# Changing a nanobody against a scabin-related ADP-ribosyltransferase

The target is a scabin-related ADP-ribosyltransferase from Morganellaceae, or possibly one domain of it. Its site combines strands bearing hydrophobic side chains with neighbouring loops and helices.

Target sequence: MAGGKGNKGEITYRGDTRGPDEIFNEGFKPRGTSTDLYKHTLDNQNPPSNFVSTSSSQGVAAEFGSEFYTSNGYVYAIKDRKGIGIDVNAALGRSSPHASEVEIAFPGGIKSDNILGVSPINEKGDFVGHTILNPKYYGN

The starting binder, a 114-residue nanobody: QVQLVESGGGLVQAGGSLRLSCAASGSNSGIWLRGWYRQAPGKQRELVAAIFLNGDIVYADSVKGRFTLSRDNAKNTVYLQMNSLKPEDTAVYYCNVIASYDYWGQGTQVTVSS

Structure prediction before any mutation:
């Protein structure tokens, strides 16, 4: 389907306003079933995307997790145990519309046991408070 | 790629001290965690102490007050000062760095005799 080689064992980051009580239990679920990677990068809701976005950059994840510096949020560390993440820039090449996001897109979402932990962030995107390790990750 | 070199393990009597070092070499951006895990024979590997990118430090309950994690950024090295050692601390201690990948050192044996 998509080009772009997954790297087994790679660590990526996802910014999100949802906290670990939900995310450590549920993981990150896709919005829908669309496997069109290009449309996902433009608008992941129309059609609802099967991909869950992460970034190889902690700073990019913090930007998204703070809702572009308007709210508190979280940055999750994710291990791509099986190398299923798609490097969007590699897959789309010059057609990649948001190359600076260095997006790694996960088809089908991210299971909770692939989430290492979470670091809270403030509305400025600063890492604050205590990092919480995910018990479901360390049980594998 | 990151390469990790551990040192400082050995045999020590209960109540004694050891200082473990983990020097990191190579280039990698985005370090999320640096720390130590340990594994005794027949047991699961467990976290001992870790420092996160924001400076937050976490210790296992079994080592709080006895072990201190520190770092020397100029030498790209983390240290684990282990005081008041007990036979239960006997294990192979592994340096761990989480960055673009989950990097592990080769392990260093710590043996605490009664």
């Amino acid at each position: 389907m998509a080009g772009g080689k997954g790297n087994k064992g790679e660590i990526t980051y996802r910014g999100d306003t949802r906290g670990p009580d939900e995310i450590f239990n549920e993981g990150f679920k896709p919005r829908g079933t669309s496997t069109d990677l290009y449309k996902h990068t433009l608008d992941n809701q129309n059609p609802p995307s099967n991909f869950v976005s992460t970034s190889s950059s902690q700073g990019v994840a913090a930007e998204f997790g703070s809702e572009f510096y308007t709210s508190n949020g979280y940055v999750y560390a994710i291990k791509d145990r099986k190398g299923i993440g798609i490097d969007v820039n590699a897959a789309l090449g010059r057609s990649s519309p948001h190359a600076s996001e260095v997006e790694i897109a996960f088809p089908g979402g991210i299971k909770s046991d692939n989430i290492l932990g979470v670091s809270p962030i403030n509305e400025k995107g600063d890492f604050v408070g205590h990092t919480i390790l995910n018990p479901k990750y360390y049980g594998n | 790629q990151v390469q990790l070199v551990e040192s400082g393990g050995g045999l020590v009597q209960a109540g004694g001290s050891l200082r473990l070092s983990c020097a990191a070499s190579g280039s990698n951006s985005g370090i999320w965690l640096r720390g130590w895990y340990r594994q005794a024979p027949g047991k699961q590997r467990e976290l001992v102490a870790a420092i996160f990118l924001n400076g937050d430090i976490v210790y296992a309950d079994s080592v709080k007050g006895r072990f201190t994690l520190s770092r020397d950024n100029a030498k790209n090295t983390v240290y684990l000062q282990m005081n008041s050692l007990k036979p239960e601390d006997t294990a192979v201690y592994y340096c761990n760095v989480i960055a673009s990948y989950d990097y592990w050192g080769q392990g260093t044996q710590v043996t605490v005799s009664s």

Structures and effects on binding are all computed, not measured. Numbering runs sequentially along each chain rather than by an antibody scheme. Every change is made in the binder, on the best design so far, and is judged against that design.

## Glutamine in place of Ile31, threonine in place of Ile98

How is binding expected to fare with these changes? It is likely much impaired. Ile98 in CDR3 originally rests against the target's Ile11 and Leu116, while Ile31 only grazes its Gln58. The variant cannot be placed reliably. Polar threonine may suit that hydrophobic patch poorly, but neither change is tested alone.

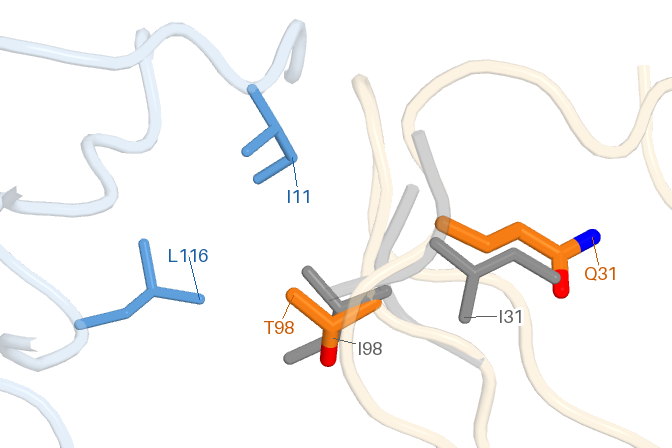
Threonine 98 and glutamine 31 overlaid on the earlier pose near target Ile11 and Leu116, with old side chains gray, new ones orange and target residues blue. In every panel, a dashed line is a polar contact in that particular model; the text follows the consensus of the predictions, so the two can differ.

## Histidine in place of Asp56

Does this design bind more tightly? No, it is predicted to bind about as tightly. Like aspartate, histidine at this CDR2 position lies against target His130 and hydrogen-bonds to it and to the Thr131 backbone, suggesting that negative charge is dispensable. Asp56 stays.

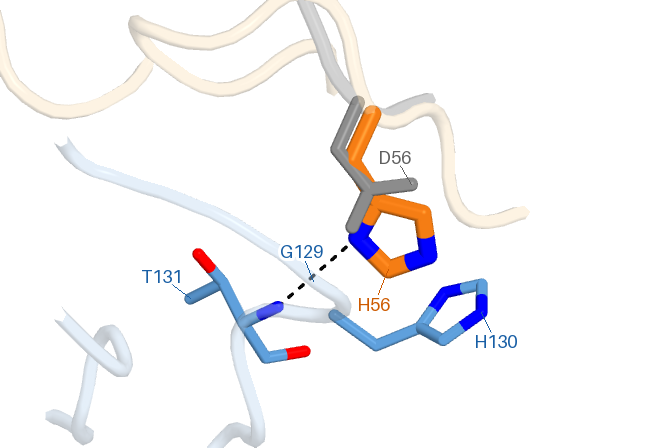
Histidine in place of Asp56, with target Gly129, His130 and Thr131.

## Serine in place of Ile31, methionine in place of Tyr101

Does this pair reduce affinity? Yes, predicted affinity falls sharply. Tyr101 lies along the target's Asn7, Gly9 and Glu10, and no dependable pose emerges for the variant. Methionine may be a poor substitute for a flat ring, though serine could also contribute.

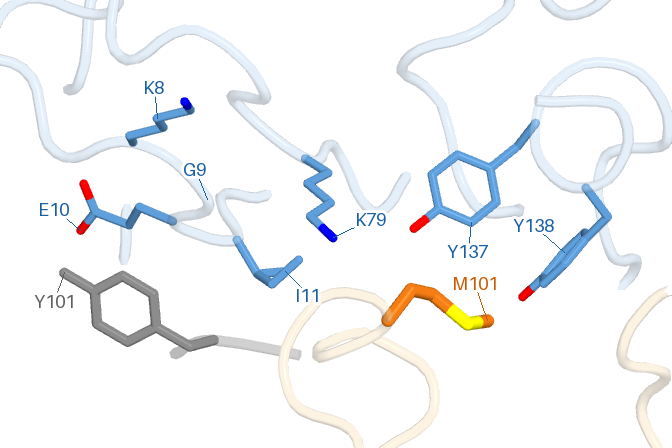
Methionine in place of Tyr101, overlaid on the earlier pose near target Gly9 and Glu10.

## Arginine in place of Gly30, tryptophan in place of Phe52

Does the target get a stronger partner? No, a far weaker one is predicted. Gly30's backbone hydrogen-bonds to target Gln58, and Phe52 sits against target Thr131 and Leu133. Either larger replacement might crowd the interface, but the new arrangement is uncertain.

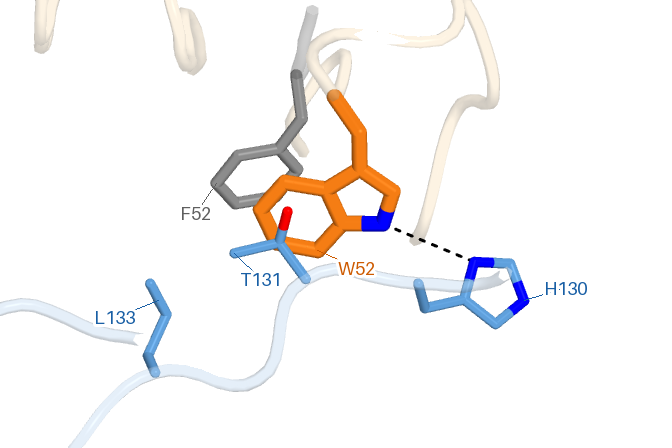
Tryptophan in place of Phe52, with target His130, Thr131 and Leu133.

## Tryptophan in place of Tyr101

What is the expected outcome? Binding is likely much worse. Tyrosine's fit along target Asn7, Gly9 and Glu10 gives way to an uncertain pose. An aromatic ring alone seems insufficient, so tyrosine's size or hydroxyl may matter.

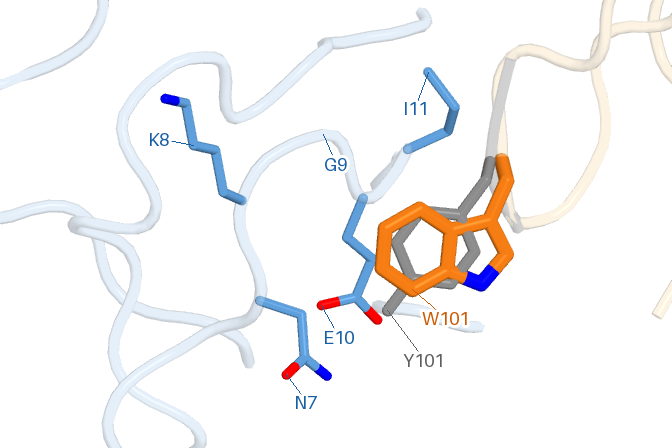
Tryptophan in place of Tyr101, with target Asn7 through Ile11.

## Glutamate in place of Asp102

Does this variant hold the target more tightly? Yes, tighter binding is predicted. Glutamate keeps the salt bridge to target Lys79 and adds a hydrogen bond to target Tyr137, perhaps because the longer side chain sits more comfortably there. Binder Asn54 also gains a hydrogen bond to the target's Phe127 backbone. Glu102 is carried forward.

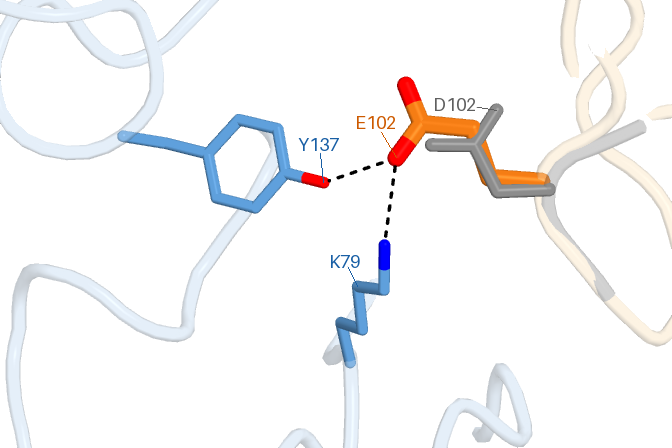
Glutamate in place of Asp102, with target Lys79 and Tyr137.

## Threonine in place of Gly30, serine in place of Asp56

Do these changes lower affinity? Yes, computed affinity drops. Position 30 loses its hydrogen bond to target Gln58, and the shorter serine only brushes target His130 and Thr131, where aspartate makes hydrogen bonds. Binder Asn54's new bond also disappears. Any of these losses could contribute.

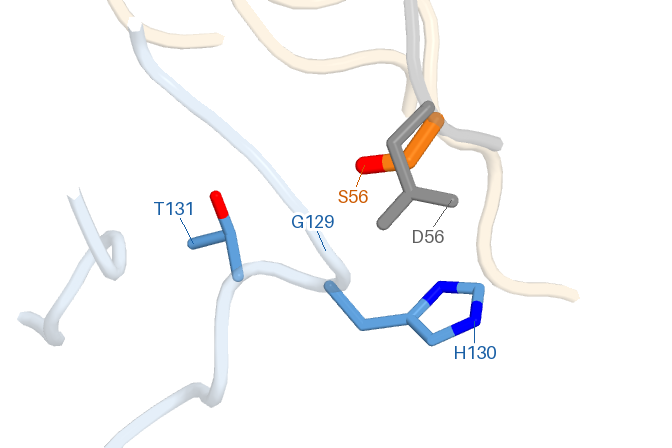
Serine in place of Asp56, with target Gly129, His130 and Thr131.

## Tryptophan in place of Gly30, glycine in place of Ser100

Is this a stronger partner for the target? No, it is modelled as much weaker. Tryptophan contacts target Tyr13 and Gln58 and still hydrogen-bonds to the latter, while glycine keeps serine's backbone bond to target Ile11. Binder Asn54 loses its bond to target Phe127, but the contacts do not explain so large a decline.

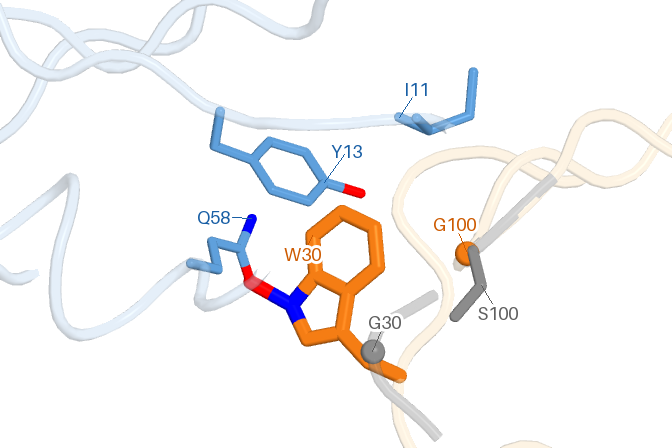
Tryptophan 30 and glycine 100, with target Ile11, Tyr13 and Gln58.

## Isoleucine in place of Trp32

How should binding compare with the best design so far? It is predicted to be greatly impaired. Trp32 in CDR1 nestles among the target's Tyr13, Ala77, Leu116, Gly117, Thr131 and Leu133 and hydrogen-bonds to its Ser119. Isoleucine has neither the broad ring nor its NH donor, which may explain why no reliable pose results.

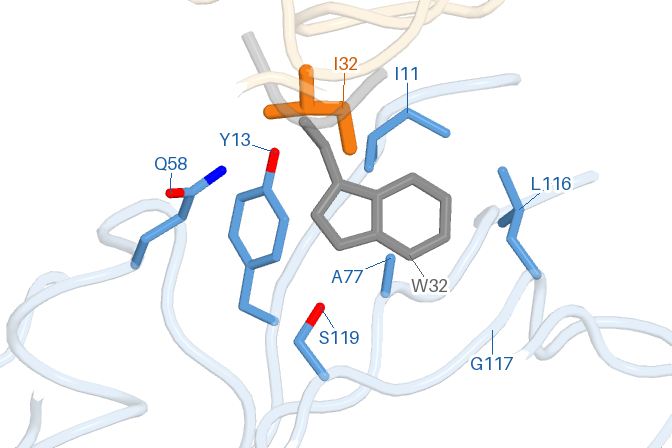
Isoleucine in place of Trp32, with target Tyr13, Ala77, Leu116 and Ser119.

## Leucine in place of Phe52, asparagine in place of Ser100

Does this design bind more tightly? No, looser binding is expected. Leucine touches target Thr131 but misses Leu133, which phenylalanine reaches. Asparagine preserves the backbone bond to target Ile11, so the visible loss is at position 52.

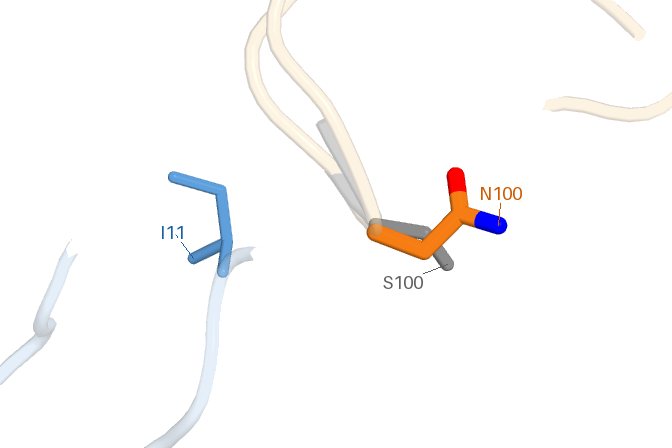
Asparagine in place of Ser100, with target Ile11.

## Methionine in place of both Phe52 and Ser100

Do the two methionines reduce affinity? Yes, predicted affinity declines. Again position 52 keeps target Thr131 and loses Leu133, while position 100 retains its backbone bond. A flexible chain may cover this surface less well than a ring, though the changes are not separated.

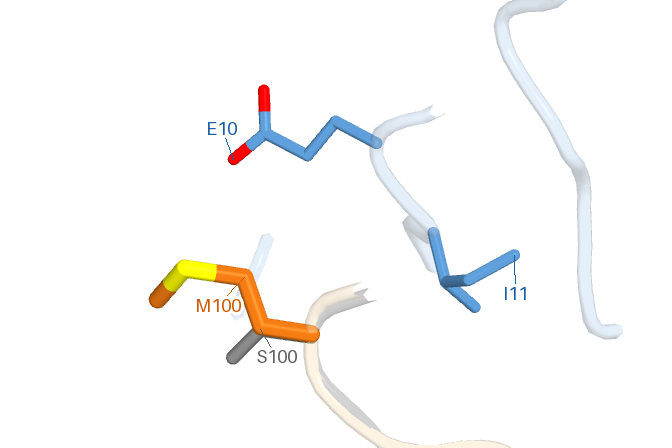
Methionine in place of Ser100, with target Glu10 and Ile11.

## Histidine in place of Gly30, leucine in place of Asp56

Does the target gain a stronger partner? No, the prediction is for a far weaker one. Histidine skims target Tyr13 and Gln58 without glycine's backbone bond. Leucine still leans on target His130, but aspartate's hydrogen bonds vanish, as does binder Asn54's bond to target Phe127. These polar losses plausibly add up.

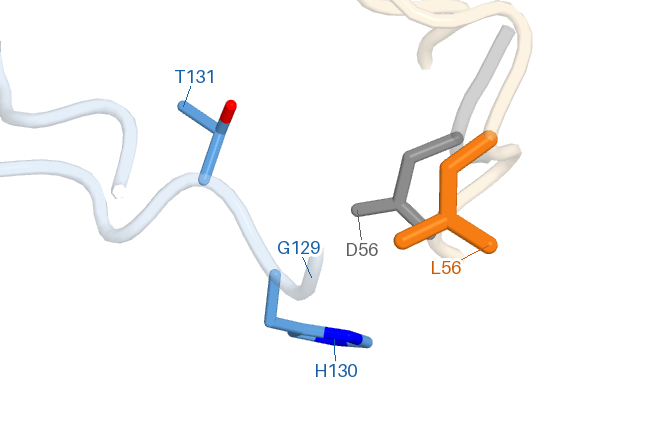
Leucine in place of Asp56, with target Gly129, His130 and Thr131.

## Leucine in place of Phe52

What is expected of this change alone? Binding is likely impaired. Contact with target Leu133 is lost, along with binder Asp56's hydrogen bond to the target's Thr131 backbone. Leucine thus carries a cost by itself, probably because it spans less surface than phenylalanine.

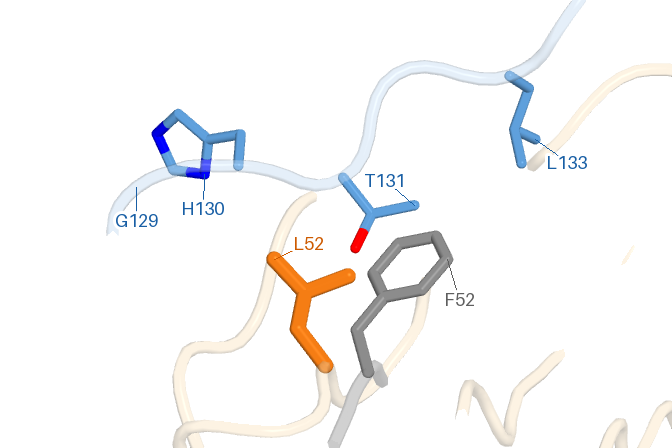
Leucine in place of Phe52, with target Thr131 and Leu133.

## Isoleucine in place of Leu53, glycine in place of Ala99

Does this pair tighten binding? Yes, according to the prediction. Isoleucine keeps leucine's contact with target Phe127. Where alanine only grazes target Ile11 and Tyr13, glycine makes a backbone hydrogen bond to Tyr13, possibly helped by its flexibility. Binder Asn54 and Asp56 lose their bonds to the backbone of target Phe127 and Thr131, respectively. Both changes are carried forward, and neither can be credited alone.

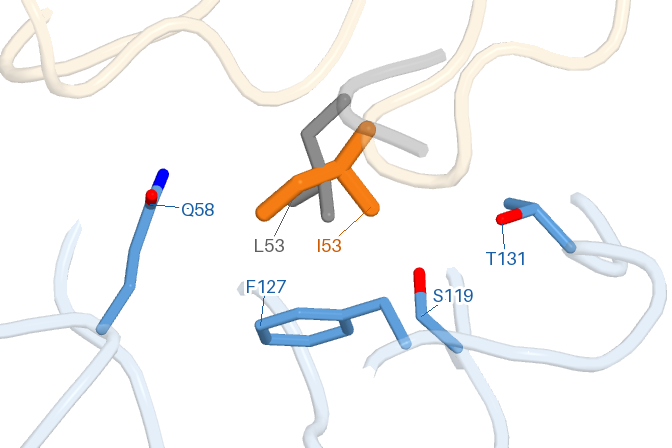
Isoleucine in place of Leu53, with target Gln58, Ser119, Phe127 and Thr131.

## Leucine in place of Phe52, aspartate in place of Glu102

Is affinity reduced? Yes, modelled affinity falls. Leucine touches target His130 and Thr131 but again misses Leu133, which binder Leu47 now contacts. Aspartate keeps both the salt bridge to target Lys79 and the hydrogen bond to target Tyr137, but lacks glutamate's packing against that tyrosine. Glutamate's advantage may therefore lie in fit more than in the hydrogen bond.

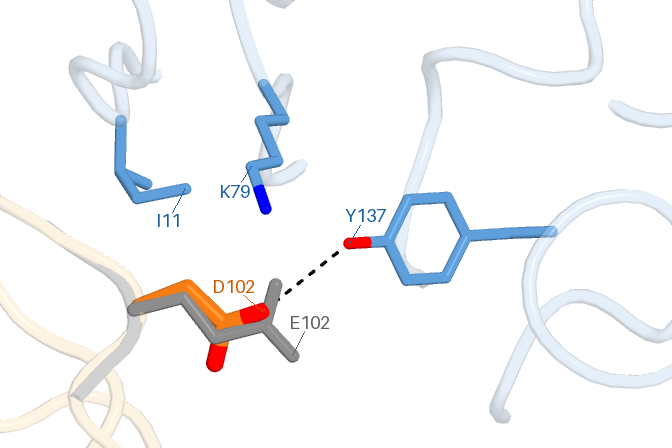
Aspartate in place of Glu102, with target Ile11, Lys79 and Tyr137.

## Alanine in place of Asn54, lysine in place of Val58

Do these changes make a stronger partner? Yes, a stronger one is predicted. Alanine gives up a hydrogen bond to the target's Gly129 backbone but touches its Val128 as well as Phe127, hydrophobic neighbours that may suit a methyl group. Binder Asp56 regains packing against target His130 and its bond to target Thr131. Neither valine nor lysine at position 58 makes a lasting target contact, although an indirect effect is possible. Both changes are kept.

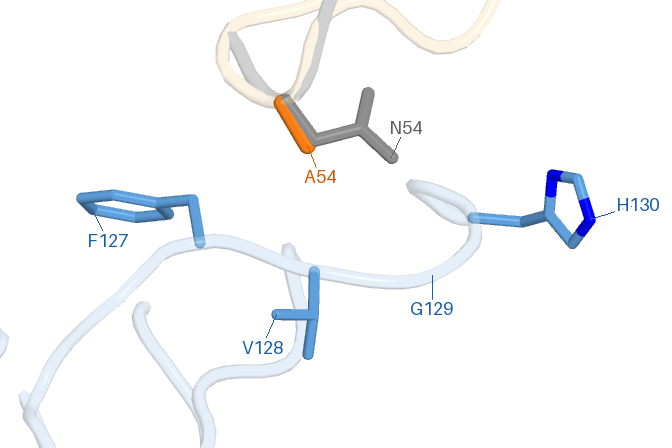
Alanine in place of Asn54, with target Phe127 through His130.

## The resulting design and the target's preferences

The best design overall carries Ile53, Ala54, Lys58, Gly99 and Glu102. It is predicted to bind far better than the starting nanobody, with a confidently modelled interface.

Final sequence: QVQLVESGGGLVQAGGSLRLSCAASGSNSGIWLRGWYRQAPGKQRELVAAIFIAGDIKYADSVKGRFTLSRDNAKNTVYLQMNSLKPEDTAVYYCNVIGSYEYWGQGTQVTVSS

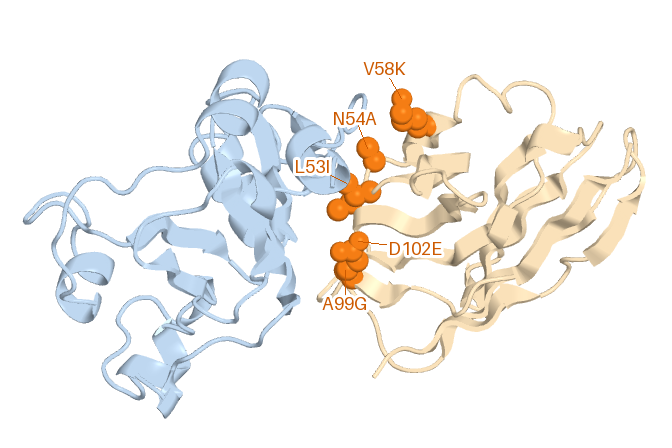
The final complex, with the target pale blue, the binder pale orange and side chains that differ from the start as orange spheres.

The predictions favor a binder with three particular aromatic residues: Trp32 against the target's strands, Phe52 spanning its Thr131 and Leu133, and Tyr101 along its Asn7, Gly9 and Glu10. Nonpolar side chains accompany them, with Ile98 on target Ile11 and Leu116, and Ile53 and Ala54 on target Phe127.

Among polar contacts, they favor glutamate at binder position 102, facing target Lys79 and Tyr137, and aspartate or histidine at 56 to hydrogen-bond to the target's His130–Thr131 loop. Binder Gly30, Gly99 and Ser100 contribute backbone hydrogen bonds.

They argue against replacing the three aromatics, even with a larger ring. More tentatively, since these changes appear only in pairs, they disfavor adding a side chain at 30, making 98 polar, or putting serine or leucine at 56.